# Fitting a minibinder to a Lactococcus nuclear transport factor 2 family protein

How does a helical protein cover a surface that is both greasy and polar? This site, on a nuclear transport factor 2 family protein from Lactococcus, mixes aromatic rings and methionines with hydroxyls, carboxylates and backbone groups, mostly on strands and loops. Burying the greasy parts is favorable, but polar atoms covered along the way need partners to replace the water they lose.

The target sequence: MEDAKKIIILYKDLNDWMVSKQTARLGRLFTEEAYLKHMTGYIQPITEWLEQIDSGEIKYFESTEENVKVLEINNHSAKLLGKNQVKAQVWGSMWSGGLQQIYHFVKINDVWRITGSEASSY

The starting design, an 80-residue minibinder: SMTEEQERMLRQARRILERVEEAEEEGIEALEEAIEELKEKLEEIVEAFREGDDEFFMAVMRLKHALLAAKRALEELKAQ

Predicted starting complex, target first:
């Protein structure tokens, strides 16, 4: 399977598993020190984010793909732009809107993993 | 845009956040107390205003993320 196709599938699985709360599966997609940079600028460790999904402090109700594009890719790293319409509740506050994410990937032992992301609204 | 009541409650929370930031230099007990005060104010805000425009949502999220950062700083102090 072509590497560009693999990271697009990984992005789709990521969003599906956020909604279905598959935190063990989510965790395996990331490197150990991966981060999520939120729209606020807060840089969240992946373990904290997964714990909040498990506890229900973060709930993703819907994530509908609008666009996904591989921005850069070589034998070792990749960058993907994703745009999804999201409905979520974060610490009791409801949000619905366009979530744009740039995901950074590395290939380790023939497996693509996310090293971090940067979010913005669109 | 935000209502006057939303703005007032956010100002109250920001003042508590300033206290949290001061408490980081004062030690574990001071920081614990300030973090709890910020947490309680944010819970009050969420209960009063479950919905709001994007500006309000982002302001609340910035405060919640500041709370998370302060909790991490507390854990680092406790580990020393």
């Amino acid at each position: 399977m072509e590497d560009a196709k693999k990271i697009i599938i990984l992005y789709k699985d990521l969003n599906d598993w956020m909604v279905s709360k598959q935190t063990a599966r989510l965790g395996r997609l990331f490197t150990e020190e991966a981060y999520l940079k939120h729209m606020t600028g807060y840089i969240q460790p992946i373990t904290e984010w997964l714990e909040q999904i498990d506890s229900g402090e973060i709930k993703y109700f819907e994530s509908t793909e609008e666009n996904v594009k591989v921005l850069e890719i070589n034998n070792h790293s990749a960058k993907l732009l994703g745009k999804n319409q999201v409905k979520a509740q974060v610490w009791g506050s409801m949000w619905s809107g366009g979530l744009q994410q740039i995901y950074h990937f590395v290939k380790i032992n023939d497996v693509w993993r996310i090293t971090g992301s940067e979010a913005s609204s669109y | 845009s935000m209502t006057e009541e939303q703005e007032r409650m956010l100002r109250q929370a920001r003042r508590i956040l300033e206290r949290v930031e001061e408490a980081e230099e004062e030690g574990i007990e001071a920081l614990e107390e300030a973090i709890e005060e910020l947490k309680e104010k944010l819970e009050e805000i969420v209960e009063a205003f479950r919905e709001g425009d994007d500006e309000f949502f982002m302001a609340v999220m910035r405060l919640k993320h500041a709370l998370l950062a302060a909790k991490r700083a507390l854990e680092e102090l406790k580990a020393q």

Every structure and outcome here comes from computer prediction, with nothing measured in a lab. Each candidate is built from and compared with the working design, the best one so far.

## Phe57Tyr + Met58Phe + His65Gly + Arg72Asn

Predicted affinity for this candidate drops sharply. These positions span the binder's third helix: Phe57 rests on target Ser93, Met94 and Trp95, Met58 on Met39 and Thr40, His65 hydrogen-bonds to Thr40, and Arg72 forms a salt bridge with Glu48. No reliable binding geometry emerges, so the blame cannot be divided.

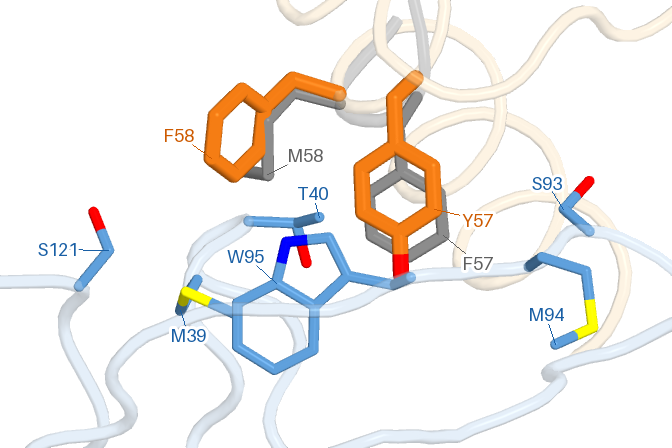
Met58Phe and Phe57Tyr overlaid on the earlier pose near target Met39, Thr40 and Ser93 to Trp95, with old side chains gray, new ones orange and target residues blue. Throughout, dashed lines are the polar contacts of just the one model drawn; the text counts only contacts that most of the models share.

## Met58Glu + Met61Glu + Arg62Val + Lys71Gln

In simulations of the complex, this candidate is predicted to bind far less favorably, and its placement is uncertain. Binder Met58 and Met61 ordinarily cover target Met39, Thr40 and Val90, with Arg62 also against Thr40; Lys71 has no regular partner. Carboxylates are costly to strip of water, so they are plausibly poor substitutes for the methionines.

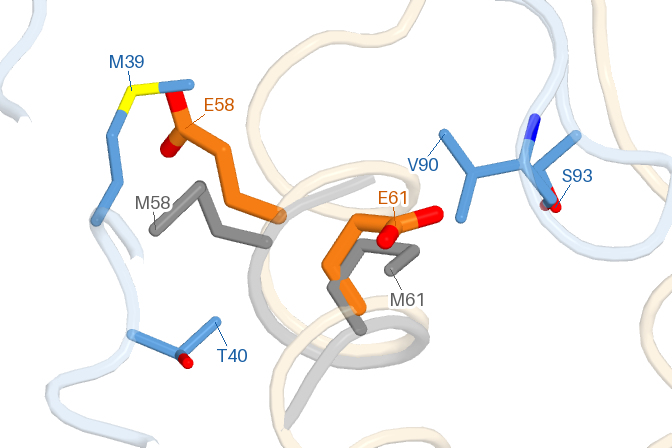
Met61Glu and Met58Glu overlaid on the earlier pose, near target Met39, Thr40 and Val90.

## Met58Lys + His65Val + Leu67Ile + Lys71Met

This candidate's computed affinity is much lower. The binder shifts: Lys58 pairs with target Glu57, and Val65 lies against Val90, Trp91 and Ser93, away from the histidine's partners His38, Thr40 and Tyr42. Ile67 loses hold of target Trp91, and position 71 stays unengaged. The new salt bridge apparently cannot repay the lost contacts.

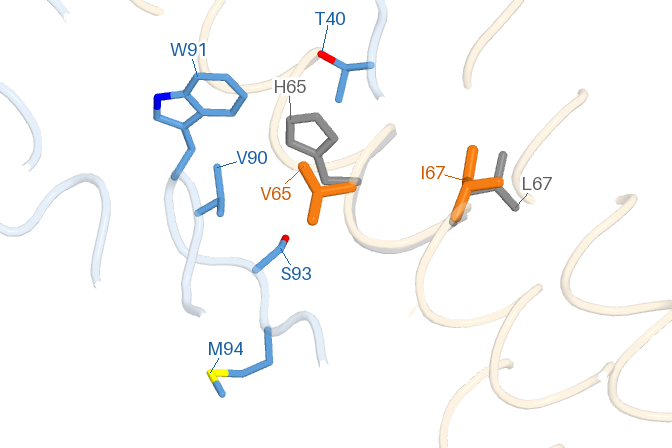
His65Val and Leu67Ile, with the old binder laid onto the new pose, near target Thr40, Val90 and Trp91.

## Val46Thr + Lys64Leu

Predicted affinity for Val46Thr + Lys64Leu goes up, and it becomes the working design. In the binder's second helix, Val46 only leans on target Gly92, while the similarly shaped Thr46 packs against Trp91 and hydrogen-bonds to its backbone. Leu64 keeps the lysine's contact with Trp91 but gives up hydrogen bonds to Ser93 and the Val90 and Trp91 backbone. Binder Leu68 also slips off Trp91. The gain may reflect the threonine's new bond, the removal of a charge beside the ring, or both.

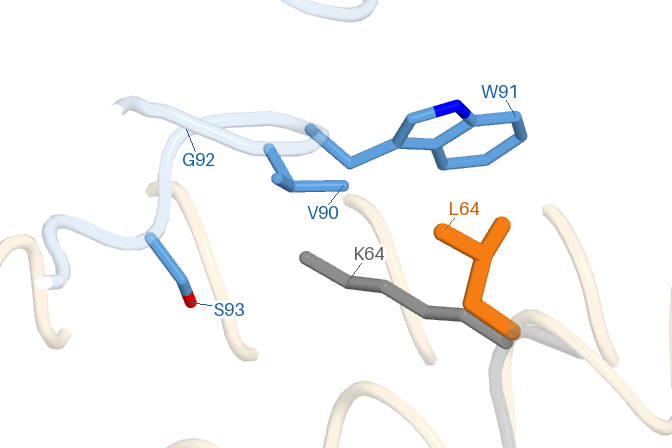
Lys64Leu beside target Val90, Trp91, Gly92 and Ser93.

## Arg50Phe + Ala69Phe

The modelled complex is far less favorable with Arg50Phe + Ala69Phe, and no dependable pose appears. In the working design, binder loop residue Arg50 makes a backbone-to-backbone hydrogen bond with target Met94, while Ala69 just grazes Tyr42. Either new ring might crowd its surroundings, but the contacts do not settle this.

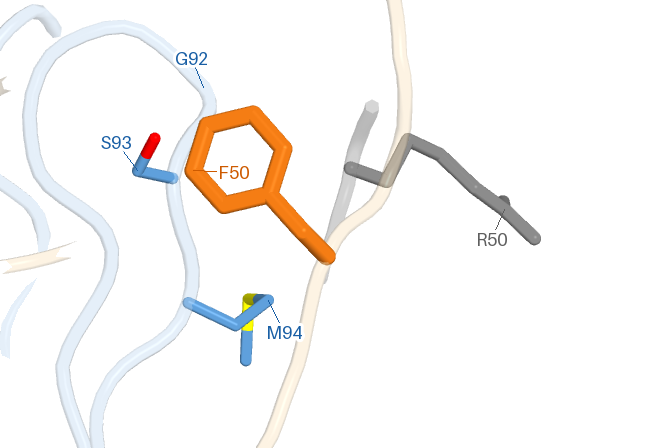
Arg50Phe overlaid on the earlier pose, near target Gly92, Ser93 and Met94.

## Phe57Gly + Val60Leu

Phe57Gly + Val60Leu is predicted to have much lower affinity, with no trustworthy pose. Glycine removes a ring that covers target Val90, Ser93, Met94 and Trp95, and it also tends to destabilize helices. Binder Val60 only brushes Ser93, making position 57 the likelier cause.

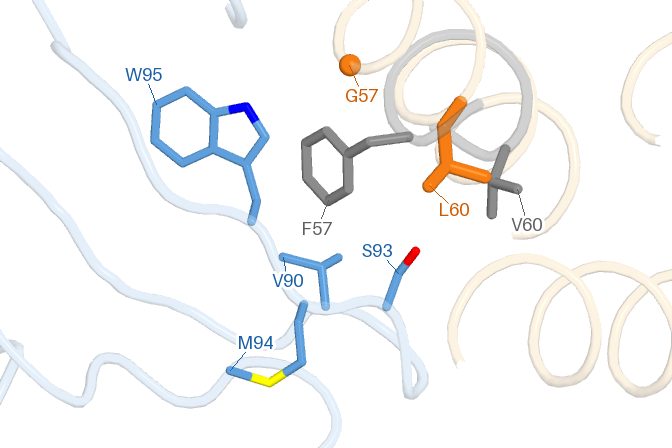
Phe57Gly and Val60Leu near target Val90, Ser93, Met94 and Trp95.

## Phe57Leu + Arg72Met

Predicted affinity for Phe57Leu + Arg72Met falls steeply, and the model cannot place the binder with confidence. Leucine lacks the flat face that binder Phe57 offers target Met94 and Trp95. Methionine can replace neither Arg72's salt bridge to target Glu48 nor its hydrogen bond to Tyr42. Either loss could matter.

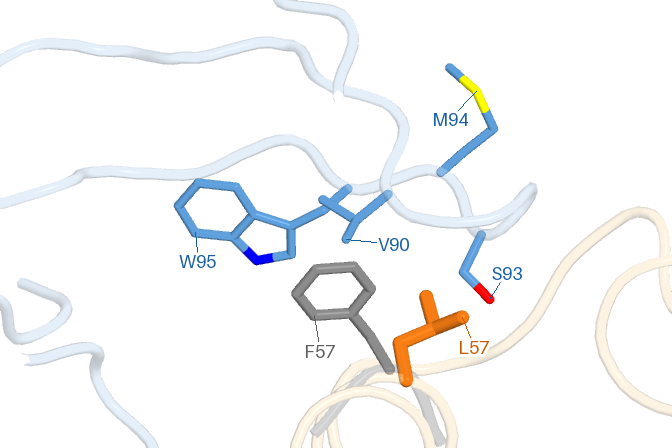
Phe57Leu overlaid on the earlier pose, near target Val90, Ser93, Met94 and Trp95.

## Arg50Glu + Ala69Arg

In simulations, Arg50Glu + Ala69Arg is predicted to bind about as favorably as the working design, which stays in place. Binder Glu50 retains the backbone bond to target Met94 and adds packing there, while Arg69 reaches Tyr42. A bond between backbones can survive a charge reversal, and the extra contacts bring no evident benefit.

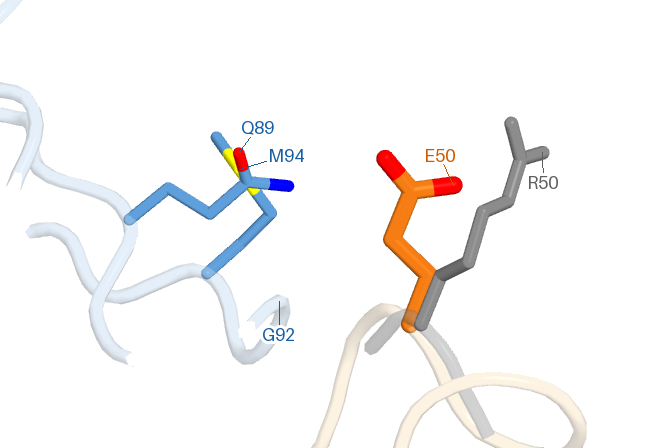
Arg50Glu beside target Gln89, Gly92 and Met94.

## Val60Leu + Arg62Lys

Computed affinity is about the same with Val60Leu + Arg62Lys, and the pair is not kept. Binder Leu60 still only skims target Ser93, and Lys62 lies against Thr40 as the arginine does. Tolerance of Leu60 here strengthens the suspicion that glycine caused the Phe57Gly + Val60Leu loss.

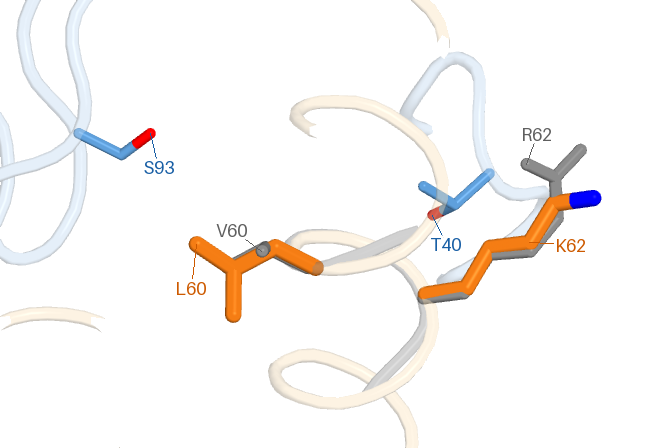
Arg62Lys and Val60Leu beside target Thr40 and Ser93.

## Arg50Glu + Met58Lys

Predicted affinity for Arg50Glu + Met58Lys goes down. Binder Glu50 again holds its backbone bond, and Asp54 gains a hydrogen bond to target Trp95. Lys58, however, touches only target Met39, where methionine also covers Thr40. Since Glu50 is tolerated alongside Arg69, suspicion falls on the lysine.

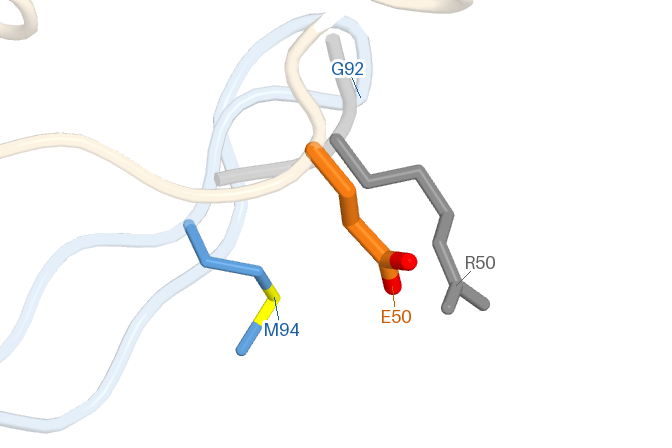
Arg50Glu beside target Gly92 and Met94.

## Glu24Lys + Glu36Ala + Lys39Arg + Leu64Val

In the simulated complex, this candidate is predicted to bind more favorably, and all its changes carry forward. Binder Val64 keeps the leucine's contact with target Trp91 using a smaller side chain. Positions 24 and 36 have no steady contact before or after, while Arg39 and Thr46 no longer pack against Trp91. These contacts do not explain the gain.

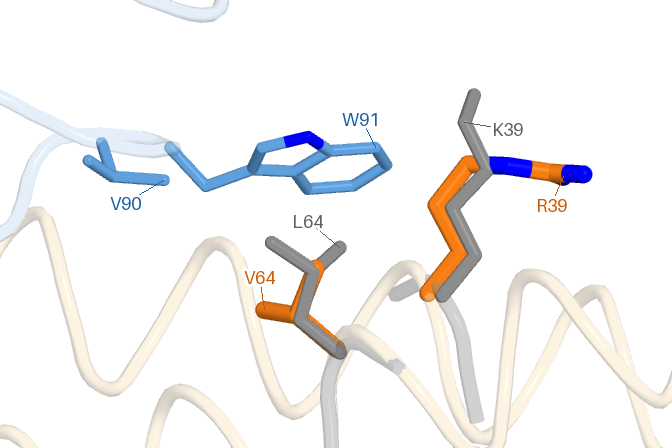
Leu64Val and Lys39Arg near target Val90 and Trp91.

## Arg50Trp + Asp54Leu

Modelled affinity is lower for Arg50Trp + Asp54Leu. Binder Trp50 keeps the backbone bond and adds packing on target Met94, and Leu54 settles against Trp95, which the aspartate hardly reaches. Farther away, binder Arg72 loses contact with target Pro45. The added bulk may disturb how the helix sits.

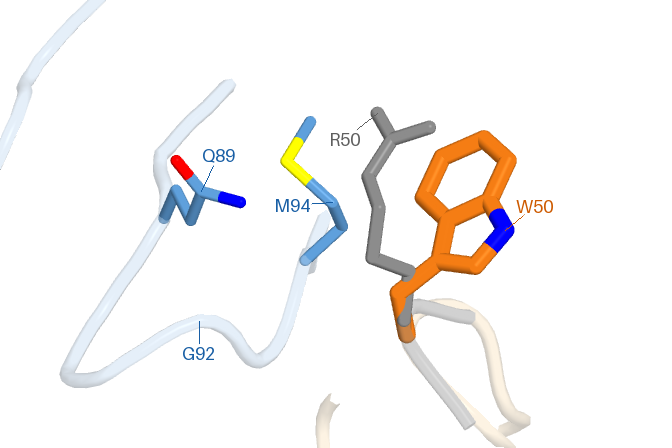
Arg50Trp beside target Gln89, Gly92 and Met94.

## Met58Ile + Arg72Ile

Predicted affinity for Met58Ile + Arg72Ile declines. Binder Ile58 keeps target Met39 but misses Thr40. Ile72 merely grazes target Tyr42 and Glu48, giving up the arginine's hydrogen bond, salt bridge and packing on Pro45. Short, branched side chains seem to lack the reach these positions use.

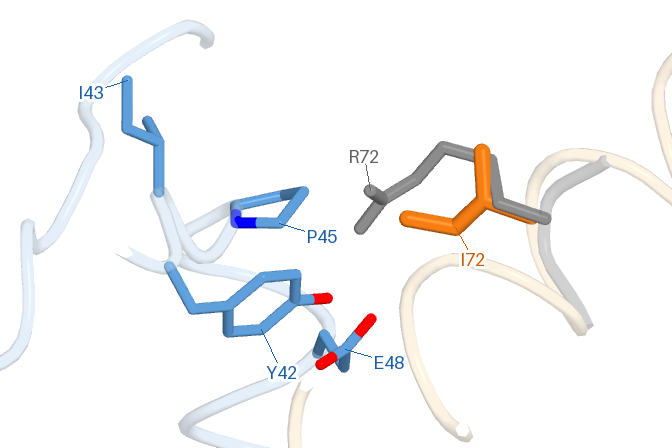
Arg72Ile near target Tyr42, Pro45 and Glu48.

## Thr46Asn + Leu68His

In simulations, Thr46Asn + Leu68His is predicted to bind far less favorably. Binder Asn46 still meets target Gly92, and His68 keeps Tyr42 while adding a hydrogen bond to Gln52. Binder Leu42 also reaches target Trp91. But the binder's loop lets go of target Met94, losing Arg50's backbone bond and Glu51's packing, and Phe57 leaves Val90. Those losses probably outweigh the gains.

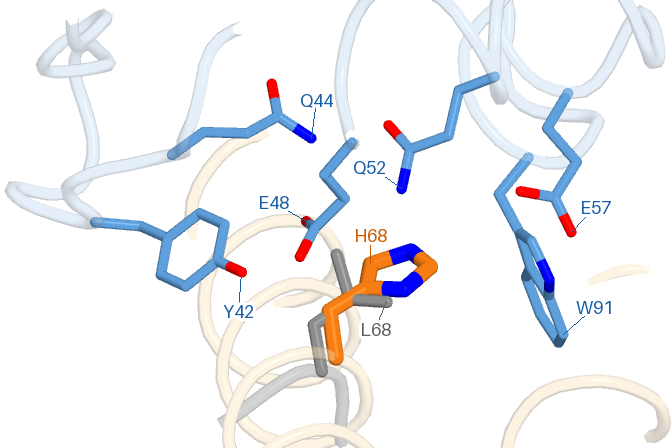
Leu68His near target Tyr42, Gln52 and Trp91.

## Arg50Pro + Leu67Val

Arg50Pro + Leu67Val is predicted to have higher affinity, and it becomes the working design. Binder Pro50 preserves the backbone bond to target Met94, necessarily through its carbonyl because proline has no amide hydrogen, and its ring may stiffen the loop. Val67 stays against target Trp91. Elsewhere, binder Arg39 gains a salt bridge to target Glu57 and Leu42 meets Trp91, though Phe57 loses Val90. Neither change can claim sole credit.

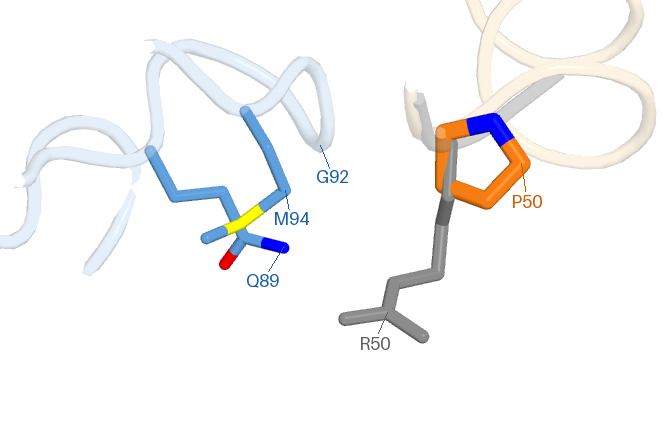
Arg50Pro beside target Gln89, Gly92 and Met94.

## Arg39Ile + Phe57Ile

Predicted affinity for Arg39Ile + Phe57Ile goes down. Binder Ile39 touches target Trp91 but cannot pair with Glu57. Binder Ile57 keeps only Trp95 from the phenylalanine's patch, and Leu68 comes off Trp91. Both the lost charge pair and the smaller footprint plausibly contribute.

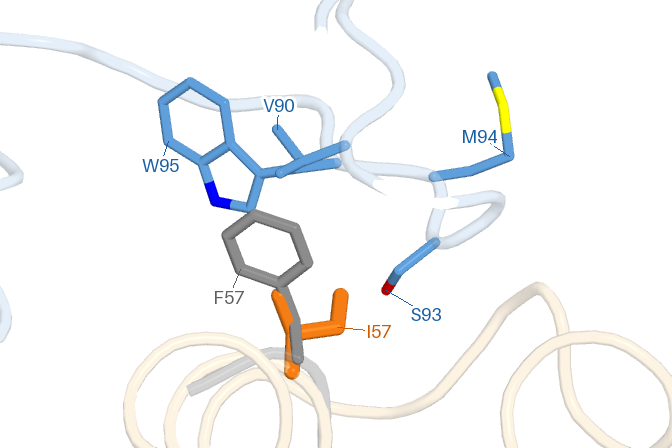
Phe57Ile near target Ser93, Met94 and Trp95.

## Arg39Trp + Pro50His

The modelled complex is much less favorable with Arg39Trp + Pro50His. Binder His50 keeps the backbone bond, and Phe57 regains target Val90. Trp39 contacts target Trp91 but forfeits the salt bridge, while binder Leu42 and Val67 leave Trp91 and Thr46 loses its hydrogen bond there. The bulky new indole may be displacing this cluster.

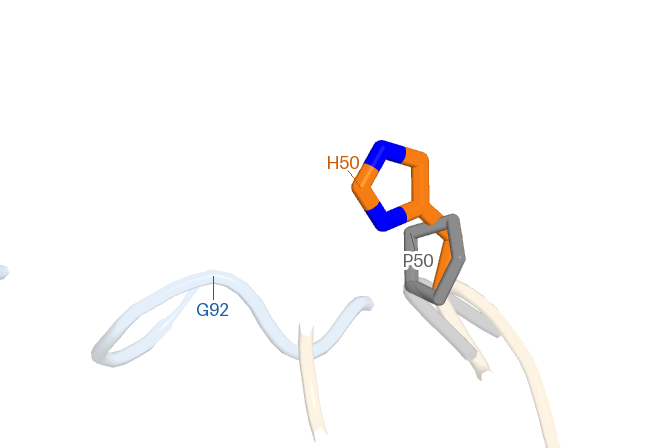
Pro50His beside target Gly92.

## Phe57Tyr + Met61Ile + Ala69Glu + Arg72Gln

This candidate's computed affinity is lower. Binder Tyr57 keeps the phenylalanine's partners, Ile61 adds target Thr40 to Val90, Glu69 packs against Tyr42, and Leu68 reaches Gln52. Gln72 hydrogen-bonds to target Tyr42 and Glu48 but loses the salt bridge and the packing on Tyr42 and Pro45. Trading a positive charge for a negative one near Glu48 is a plausible cost.

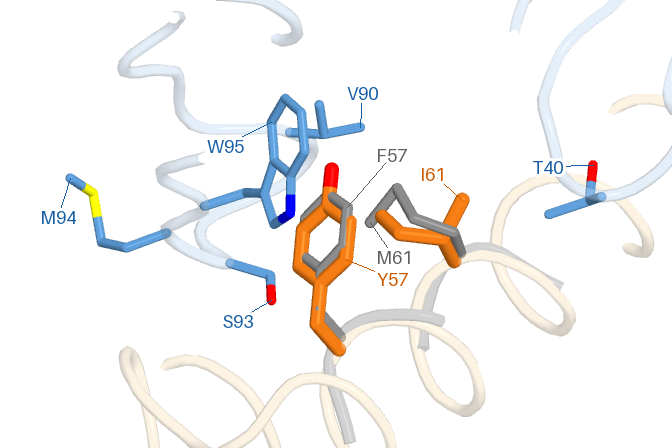
Phe57Tyr and Met61Ile near target Thr40, Val90, Met94 and Trp95.

## Leu68Val + Ala69Glu

Predicted affinity for Leu68Val + Ala69Glu decreases. Binder Val68 still touches target Tyr42 and Trp91 but falls short of Glu48, and Glu69 finds no lasting partner. Thinner packing or an unpaired carboxylate could be responsible.

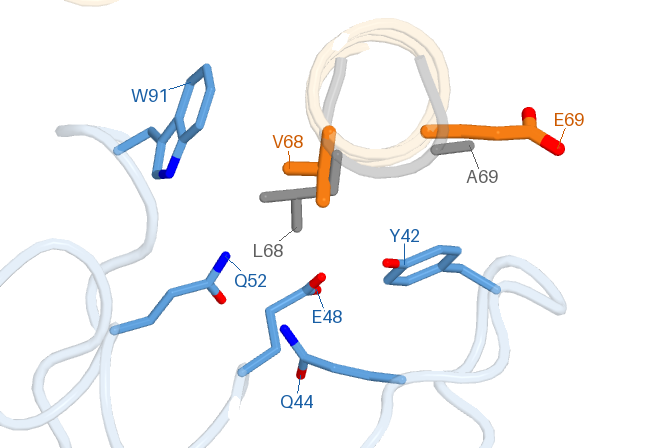
Leu68Val and Ala69Glu near target Tyr42, Glu48 and Trp91.

## What this target wants from a binder

The best design overall is the Arg50Pro + Leu67Val candidate, which differs from the start by Glu24Lys + Glu36Ala + Lys39Arg + Val46Thr + Arg50Pro + Lys64Val + Leu67Val. Its interface is modelled with confidence, and its predicted binding is far better than the starting design's.

The final sequence: SMTEEQERMLRQARRILERVEEAKEEGIEALEEAIAELREKLEEITEAFPEGDDEFFMAVMRLVHAVLAAKRALEELKAQ

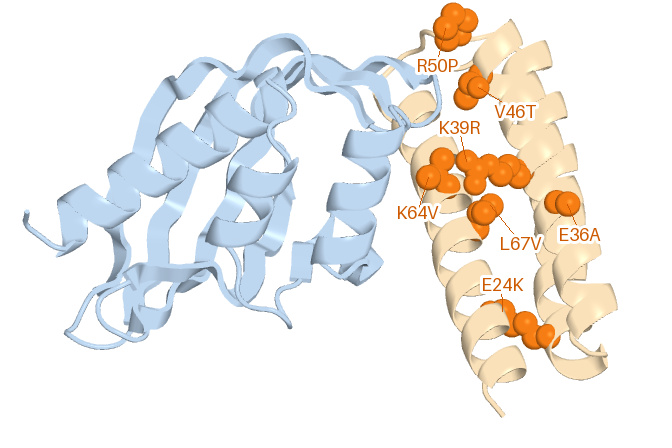
The whole final complex, target pale blue and binder pale orange, with side chains that differ from the start shown as orange spheres.

The predictions favor modest aliphatic side chains around target Trp91, supplied by binder Leu42, Val64, Val67 and Leu68, with Thr46 hydrogen-bonding to its backbone. They also favor a binder loop held to the backbone of target Met94, with proline at 50 in the best design.

Along the binder's third helix, the preferred side chains are phenylalanine at 57 over target Ser93, Met94 and Trp95, methionines at 58 and 61 over Met39, Thr40 and Val90, and histidine at 65 bonding to Thr40. Binder arginines at 39 and 72 answer target Glu57 and Glu48. Positions 60 and 62 accept conservative swaps.

The predictions argue against shrinking binder position 57, putting charges at 58, removing either of those arginines, or placing aromatic rings at 39 or 50. Because the changes come in groups, each preference is an inference. Extra contacts alone are a poor guide here, since several candidates add them and still lose predicted affinity.